The target is a toxic anion resistance protein from Gammaproteobacteria; the chain used here may be only one domain of it. The binder is a nanobody, a single antibody domain that reaches its target mainly through three loops, CDR1, CDR2 and CDR3. Residues are numbered sequentially along each chain as shown.

Target sequence: MTPRTLSIERIKEETLPALFADPNSVGQYGTSEEGMSAMNELSSLMEAGAVQKLADSIQAIVTKLADADPQKIARKPSFIDRILGRSIEREVRYRVARQTLESLIAATETYAAEVNHTVKSIDALLAQHADEISDLGVLLQAGREFLAENPRAGVYDKPEMEFDRPRDRFSRKLTNMATLIASHEMSVLQMKLARAHAVDMLDRFAETVSVLVPVWRQNALALISTKNMSPDLIASATKVHQELIQSLASSLQPTQQ
Starting nanobody: DVQLVESGGGSVQAGGSLRLSCAASGRTSSVWSTAWFRQAPGKEREFVVAISRSSGSTSYADSVKGRFTISVDNAKDTVYLQMNSLKPEDTAVYYCAAFTRSGGLLGDERYWGLGTQVTVSS

Co-folded model of the target and the binder:
């Protein structure tokens, strides 16, 4: 799309005299199908719920990390377990938990891709809204100056023509344009907030994959590979694991609902 | 895009008449208003008259009311300006302008012809 270059003086001197030749046309001043599409597009993005899907999937990973406690995975066999050679059972419990986490992570990667697309769409909409605010601002100022400088524009000599009241209708259109500008400005604020939430969820997923899961794996494998587990090693691994899970769980909760 | 070609200019004595034509081509269905502007030497371009393509409503500058008449032939996509009782102060280059809406913001698109000279001698 080629950017428009608008001039207040050109609109006042050229467009507005031509527009007032037809009083019925004054209501179309400043209309744009592309501008209305941009506002509708934001609503559709918010209704798709990509960020909520990502948050729910991260919560599933957090729940699995809590349920697959390294101490539970590494639990020593009983007397009967030792007789039956069930030391393999600890490695099986680890493998099952790891495979479950890997499956959850793969599903969550799909939702993260959707959220990344949402962030890019929001950035495009922010640029469109900035352009619309600027263009509508120029048109609004030109319209207001034209009415102030041309008090006879849209005023007719015949009483029946006062029924059409094109000057009043144009002034109402300018008021509607001011309202539309304010709506775009409110949408910009909403988009910035939505973008910040989306980026926060992407960051929390990255932390889960790059920190929480690897720490869990290291702790579980260390506890499995040791014949006699020291109480200090077990306590340390459990504490680190629970602290990381608690940090992520706190960050996933909404601050207010 | 809309292309505009003016014709019919020339020299005439005061009190005389001329008829200007503005032939439009291209995406003429997007035109919502056609207007005449004029620019005398050393002066700013000024509005003369406009006609709505949808309703045929017209608006004339006060200086030409009663002397000039705008009309349109939609079959030929041509707008005419009949100029009667010409005065020396009507001497100017007359430009045709088409105001369009082509998926964009109404209020910012227009096309101009190259202009035709009108000279009125006393």
């Amino acid at each position: 799309m080629t950017p428009r270059t608008l001039s207040i003086e050109r609109i006042k001197e050229e467009t507005l005299p031509a527009l007032f030749a037809d009083p019925n046309s004054v209501g179309q001043y400043g209309t744009s199908e592309e501008g209305m599409s941009a506002m509708n597009e934001l609503s559709s993005l918010m209704e798709a719920g990509a960020v909520q899907k990502l948050a729910d999937s991260i919560q599933a990973i957090v729940t699995k990390l809590a349920d697959a406690d390294p101490q539970k995975i590494a639990r020593k066999p009983s007397f009967i377990d030792r007789i039956l050679g069930r030391s393999i059972e600890r490695e099986v419990r680890y493998r099952v938990a790891r495979q479950t986490l890997e499956s959850l992570i793969a599903a969550t990667e799909t939702y993260a891709a959707e959220v990344n697309h949402t962030v890019k769409s929001i950035d495009a909409l922010l640029a469109q809204h900035a352009d619309e605010i600027s263009d509508l601002g120029v048109l609004l100022q030109a319209g207001r100056e034209f009415l102030a400088e041309n008090p006879r524009a849209g005023v007719y000599d015949k009483p029946e023509m006062e029924f059409d009241r094109p000057r009043d209708r144009f002034s109402r259109k300018l008021t509607n344009m001011a309202t539309l500008i304010a709506s775009h400005e409110m949408s910009v604020l909403q988009m910035k907030l939505a973008r910040a939430h989306a980026v926060d969820m992407l960051d929390r997923f990255a932390e889960t994959v790059s920190v929480l899961v690897p720490v869990w794996r290291q702790n579980a494998l260390a506890l499995i590979s040791t014949k006699n587990m020291s109480p200090d090693l077990i306590a340390s691994a459990t504490k680190v694991h629970q602290e990381l899970i608690q940090s992520l769980a706190s960050s996933l909760q909404p601050t207010q609902q | 895009d809309v292309q505009l070609v003016e014709s019919g200019g020339g020299s005439v004595q005061a009190g005389g008449s001329l008829r200007l034509s503005c032939a439009a081509s291209g995406r003429t269905s997007s035109v919502w208003s056609t207007a005449w502007f004029r620019q005398a030497p050393g002066k700013e371009r000024e509005f003369v008259v406009a006609i709505s393509r949808s309703s045929g409503s017209t608006s004339y500058a006060d200086s030409v009311k009663g002397r000039f008449t705008i009309s349109v032939d939609n079959a030929k996509d041509t707008v005419y300006l009949q100029m009667n009782s010409l005065k020396p102060e009507d001497t100017a280059v007359y430009y045709c302008a088409a105001f369009t809406r082509s998926g964009g913001l109404l209020g910012d698109e227009r096309y101009w012809g190259l202009g035709t000279q009108v000279t009125v001698s006393s």

The structures are modelled, and binding is judged in silico from a model's own estimate of the interface, not measured.

In the starting design, the nanobody sits on a helix of the target running from Glu13 to Ala21 and on the loop around Gly30 and Thr31. From CDR1, the binder's Trp32 packs on the target's Thr15, Ala18 and Leu19. In CDR2, Ser52 and Ser55 hydrogen-bond to Asp22. CDR3 does the most: Phe99 packs on Glu14, Thr15 and Ala18, Leu105 reaches Asp135 and Leu139 on another helix, Asp108 forms a salt bridge with Arg4, and Arg110 pairs with Glu14 while lying close to the like-charged Arg10. Framework residues Phe37, Phe47 and Trp112 add packing on Glu14 and Pro17. This design is the first reference.

## Variant 1: Trp32Tyr/Ser52Gly

The first mutation swaps one CDR1 aromatic for a smaller one. The second removes the CDR2 side chain that packs on and hydrogen-bonds to the target's Asp22. Together they make a better predicted binder, and both are carried forward. Tyr32 now packs on Leu19 and Ser25, while Gly52 makes only slight contact with Ala21 and Asp22. Nearby, the binder's Ser33 gains packing on Ala18, and Ser54 a hydrogen bond to Asn24. A less bulky aromatic may simply fit better here, though the two mutations are not separated.

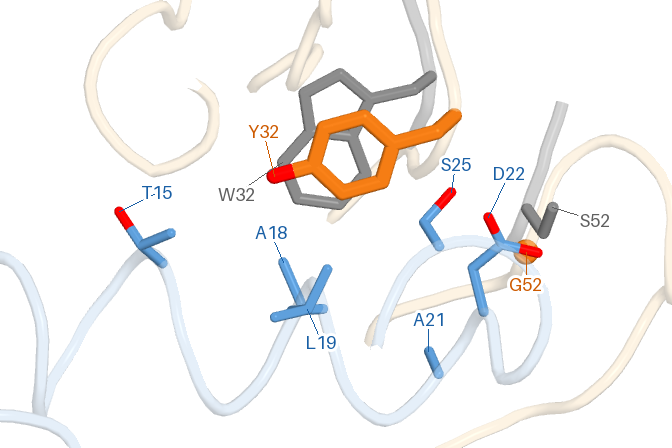
Trp32Tyr and Ser52Gly near the target's Thr15, Ala18, Leu19 and Asp22, with old side chains gray, new ones orange and target residues blue. These views use one predicted model apiece and draw its polar contacts as dashes; the description keeps to bonds found in a majority of the models.

## Variant 2: Ser33Thr/Gly107Gln/Arg110Ile

In the reference, the side chain of Ser33 hydrogen-bonds to the backbone of the target's Ala18. Gly107, in CDR3, only brushes the target, and Arg110 forms a salt bridge with Glu14. This variant scores far below the reference, which stands. The model settles on no reliable pose, so there are no new contacts to compare. One plausible contributor is Ile110, which has no charge to pair with Glu14.

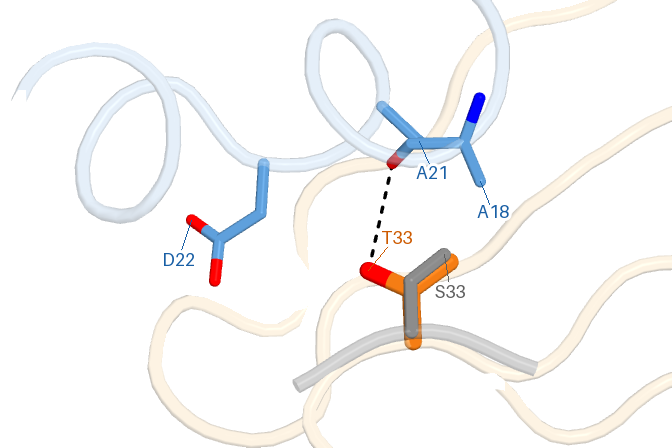
Ser33Thr beside the target's Ala18, Ala21 and Asp22.

## Variant 3: Ile51Leu/Phe99Tyr/Arg110Leu

Ile51 lies in CDR2 and lightly contacts the target's Ala21. Phe99 packs on Glu14, Thr15 and Ala18, and Arg110 again supplies the salt bridge with Glu14. The calculation strongly disfavors the combination, and the reference is kept. Once more the model cannot place the binder with confidence. Leu110, like isoleucine, cannot replace the lost charge, which may be part of the reason; the effects of the other two mutations cannot be separated from it.

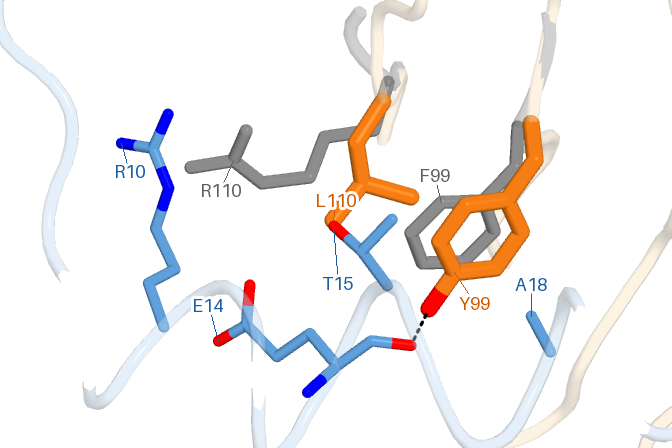
Phe99Tyr and Arg110Leu near the target's Arg10, Glu14, Thr15 and Ala18.

## Variant 4: Leu106Arg/Arg110Lys

Both mutations are in CDR3. Leu106 packs on the target's Gln28 and Tyr29 and shares backbone hydrogen bonds with Gly30 and Thr31; Arg110 pairs with Glu14 near Arg10. The variant outperforms the reference in silico and replaces it. Arg106 packs on Ser32 and forms salt bridges with Glu132 and Asp135. Lys110 keeps the salt bridge with Glu14 but no longer lies close to Arg10. Ala50 and Ser54, in CDR2, lose contacts with Ala18 and Asn24. The likely gain is better charge matching, but which mutation matters more is unknown.

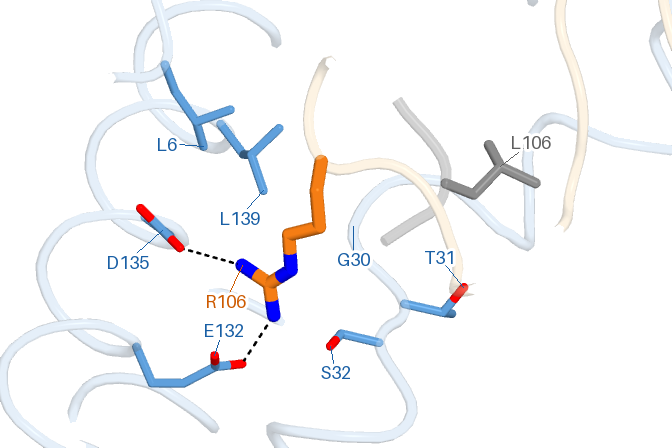
Leu106Arg near the target's Ser32, Glu132 and Asp135, with the old binder laid onto the new pose.

## Variant 5: Ser33Val/Ala50Leu/Arg101His

Ser33 still hydrogen-bonds to the backbone of the target's Ala18. Ala50 touches Pro17, Ala18 and Ala21 lightly, and Arg101, in CDR3, hydrogen-bonds to Ser25. With all three changed, the nanobody is predicted to bind far worse, so the reference is unchanged. No dependable pose emerges. Valine's side chain cannot form the hydrogen bond that serine's does, a possible factor among three.

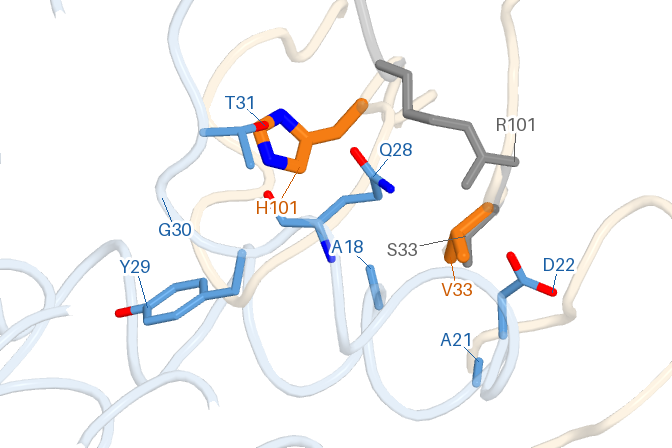
Ser33Val and Arg101His near the target's Ala18, Asp22, Gln28 and Thr31, with the variant laid onto the reference pose.

## Variant 6: Gly104Lys/Leu105Tyr/Glu109Val

These CDR3 positions start with modest roles: Gly104 grazes the target's Thr31, Leu105 shares a backbone hydrogen bond with it, and Glu109 has no steady contact. The variant scores above the reference, and all three mutations are carried forward. Lys104 forms salt bridges with Glu132 and Asp135 and packs on Ser32 and Glu34, despite lying close to the like-charged Arg4. Tyr105 packs on Leu6, Gly30, Thr31, Ser32, Asp135 and Leu139 and hydrogen-bonds to Glu132. Val109 still touches nothing steadily. Arg106 exchanges its salt bridge with Asp135 for a hydrogen bond to Ser25. A positive charge facing acidic residues probably helps, as may the new aromatic ring.

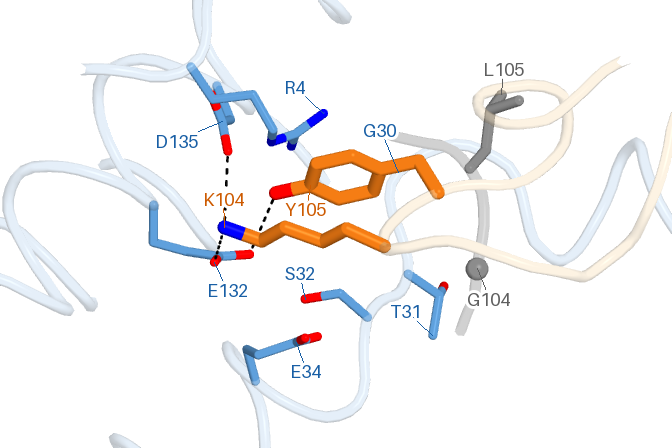
Gly104Lys and Leu105Tyr among the target's Arg4, Thr31, Ser32, Glu132 and Asp135.

## Variant 7: Ser33Val/Asp108Pro

Ser33 offers its side-chain hydrogen bond to the backbone of the target's Ala18, and Asp108 forms a salt bridge with Arg4. Without them, the variant is a far poorer predicted binder; the reference holds. Val33 does pack on Ala18, and Pro108 on Thr15, but the hydrogen bond and salt bridge are gone. Tyr32, Gly52 and Ser57 also lose contacts. Nonpolar packing seems a weak substitute for these polar links.

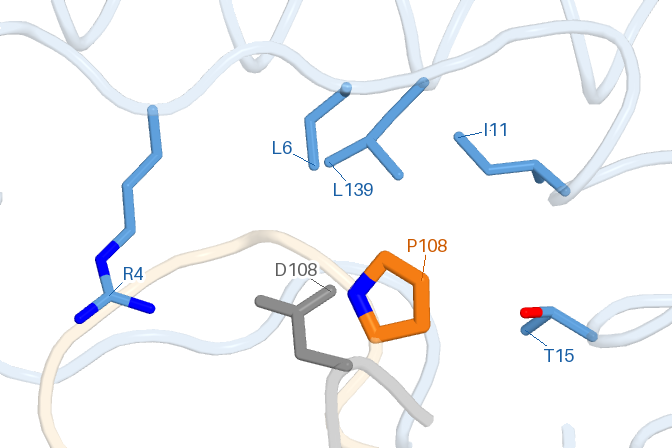
Asp108Pro near the target's Arg4, Leu6 and Thr15.

## Variant 8: Gly52His/Lys110Arg

Gly52 shares a backbone hydrogen bond with the target's Ala21. Lys110 packs on Glu14, forms a salt bridge with it and hydrogen-bonds to Thr15. The pair of mutations underperforms by a wide margin in silico, and neither is kept. His52 does gain hydrogen bonds to Asp22 and Ser25. Arg110 retains the salt bridge but loses the bond to Thr15 and again lies close to Arg10, where like charges should repel. That may contribute, as may contacts lost by Tyr32 and Ser57.

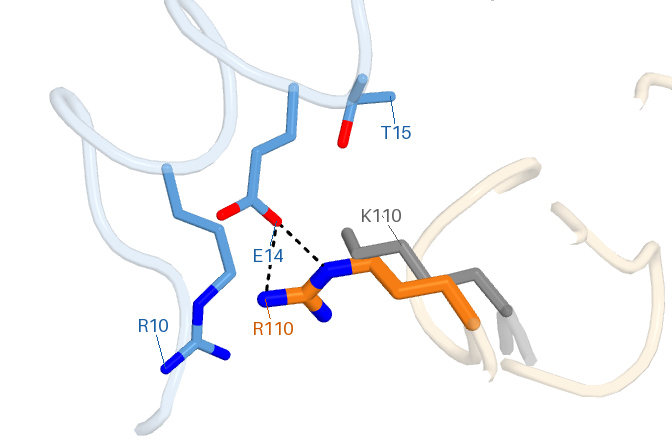
Lys110Arg beside the target's Arg10, Glu14 and Thr15.

## Variant 9: Gly52Ser/Ser55Gly

This variant effectively moves a serine within CDR2. Gly52 has its backbone hydrogen bond with the target's Ala21, and Ser55 makes light contact with Ala21, Asp22 and Pro23. The calculation finds about the same predicted binding, so the reference stays as it was. Ser52 packs on Asp22, Gly55 has no steady contact, and Ser57 gains a hydrogen bond to the backbone of Ala21. Lys104 loses its packing on Arg4. These small exchanges seem to balance.

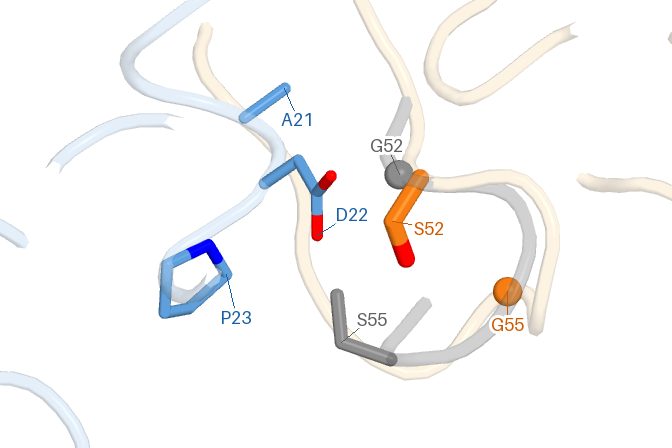
Gly52Ser and Ser55Gly near the target's Ala21, Asp22 and Pro23.

## Variant 10: Tyr32Ile/Tyr105Phe/Arg106Lys

Tyr32 packs on the target's Leu19, Asp22 and Ser25. Tyr105 packs broadly and hydrogen-bonds to Glu132; Arg106 hydrogen-bonds to Ser25 and packs on Gln28. Predicted binding falls far below that of the reference, which remains in place. The model finds no convincing pose. Phe105 lacks the hydroxyl needed for the bond to Glu132, a possible cause, though three mutations came together.

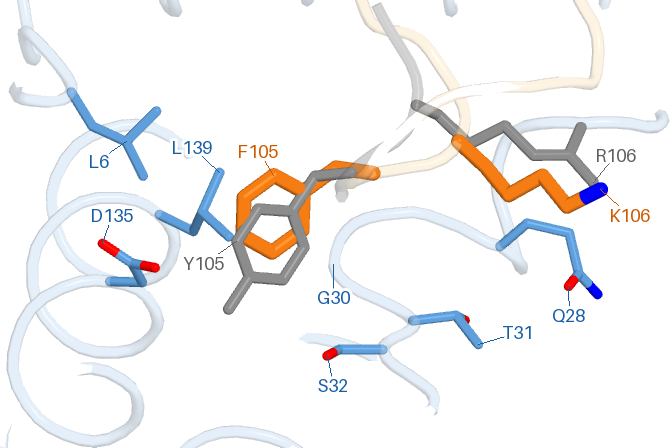
Tyr105Phe and Arg106Lys near the target's Gln28, Thr31, Ser32 and Asp135.

## Variant 11: Lys104His/Lys110His

Both lysines form salt bridges, Lys104 with the target's Glu132 and Asp135, and Lys110 with Glu14. As histidines, they give a poorer predicted binder, and the reference is retained. The pose shifts. His104 packs only on Glu34, while His110 hydrogen-bonds to Glu14 and Thr15. New CDR2 hydrogen bonds to Asp22 and Asn24 do not make up the difference. Histidine is mostly uncharged at neutral pH, so weaker charge pairing is a reasonable explanation.

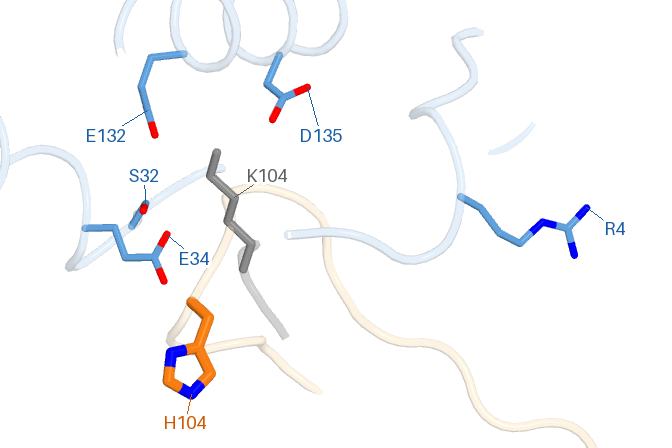
Lys104His near the target's Arg4, Glu34, Glu132 and Asp135.

## Variant 12: Gly56Leu/Gly107Ser

Gly56, in CDR2, has no steady contact, and Gly107 only skims the target's Thr15. The variant is strongly disfavored by the calculation and is set aside. Leu56 still touches nothing steadily, while Ser107 packs on Arg10 and hydrogen-bonds to Glu14. The pose shifts, and Ala50 and Gly52 lose their contacts with Ala18 and Ala21. The contacts do not show which mutation is responsible.

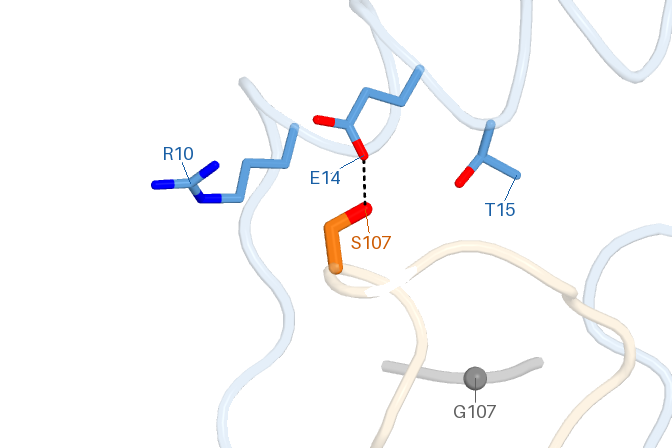
Gly107Ser near the target's Arg10, Glu14 and Thr15, with the old binder laid onto the new pose.

## Variant 13: Gly52Ser/Phe99Leu

Gly52 keeps its backbone hydrogen bond with the target's Ala21, and Phe99 packs on Glu14, Thr15 and Ala18. The variant is predicted to bind far worse than the reference, which is kept. No trustworthy pose results. Since Gly52Ser was part of a variant that held level, the loss of the aromatic ring at 99 is the likelier problem, though not a proven one.

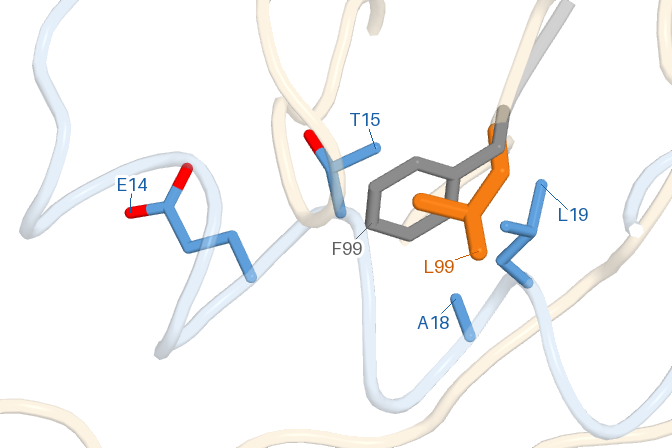
Phe99Leu near the target's Glu14, Thr15, Ala18 and Leu19, with the variant laid onto the reference pose.

## Variant 14: Ser33Gly/Tyr105Phe

Ser33 hydrogen-bonds to the backbone of the target's Ala18, and Tyr105 to Glu132. The variant scores far below the reference and is not adopted. Again the model offers no pose to rely on. Neither new side chain can form the hydrogen bond of the old one, which may explain the drop, but the two losses are not separated.

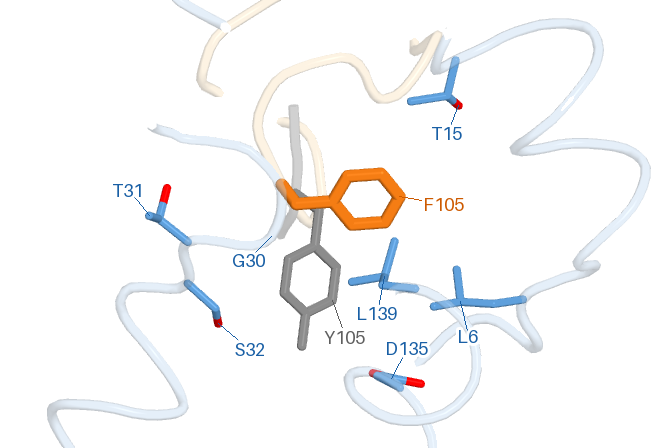
Tyr105Phe near the target's Leu6, Thr31, Ser32, Asp135 and Leu139.

## The final design

The best design is the reference set by Gly104Lys/Leu105Tyr/Glu109Val, which also carries Trp32Tyr, Ser52Gly, Leu106Arg and Arg110Lys. It scores far above the starting design, with moderate confidence in its predicted interface.

Final nanobody: DVQLVESGGGSVQAGGSLRLSCAASGRTSSVYSTAWFRQAPGKEREFVVAIGRSSGSTSYADSVKGRFTISVDNAKDTVYLQMNSLKPEDTAVYYCAAFTRSGKYRGDVKYWGLGTQVTVSS

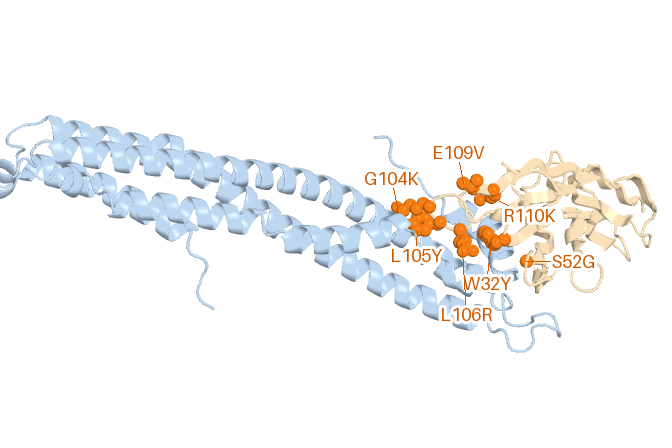
The final complex, with the target pale blue, the binder pale orange and the side chains that differ from the start shown as orange spheres.

## What this target wants from a binder

The predictions favor a CDR3 that matches the target's charges. Lysine suits position 104, facing Glu132 and Asp135, and position 110, facing Glu14. At 110, variants with isoleucine, leucine, histidine or arginine all fared worse than their references, always alongside other mutations. Asp108 appears useful opposite Arg4, and Arg106 belongs to the favored set.

Aromatic side chains suit three positions: Phe99 against Glu14, Thr15 and Ala18; Tyr105 across the Thr31 loop and Leu139; and Tyr32 near Leu19. At 105, the hydroxyl may matter too, since both variants with phenylalanine fell far behind.

Ser33 is best left alone. Threonine, valine and glycine there all appeared in far poorer variants, and threonine keeps a hydroxyl, so the hydrogen bond may not be the whole story. Position 52 accepts glycine and perhaps serine, while histidine came with a large drop. Gly107 is also safer unchanged.

The predictions advise against trading charged contacts for nonpolar ones, or changing several contact residues at once. Because mutations were tested in groups, these remain leads to test singly, not settled rules.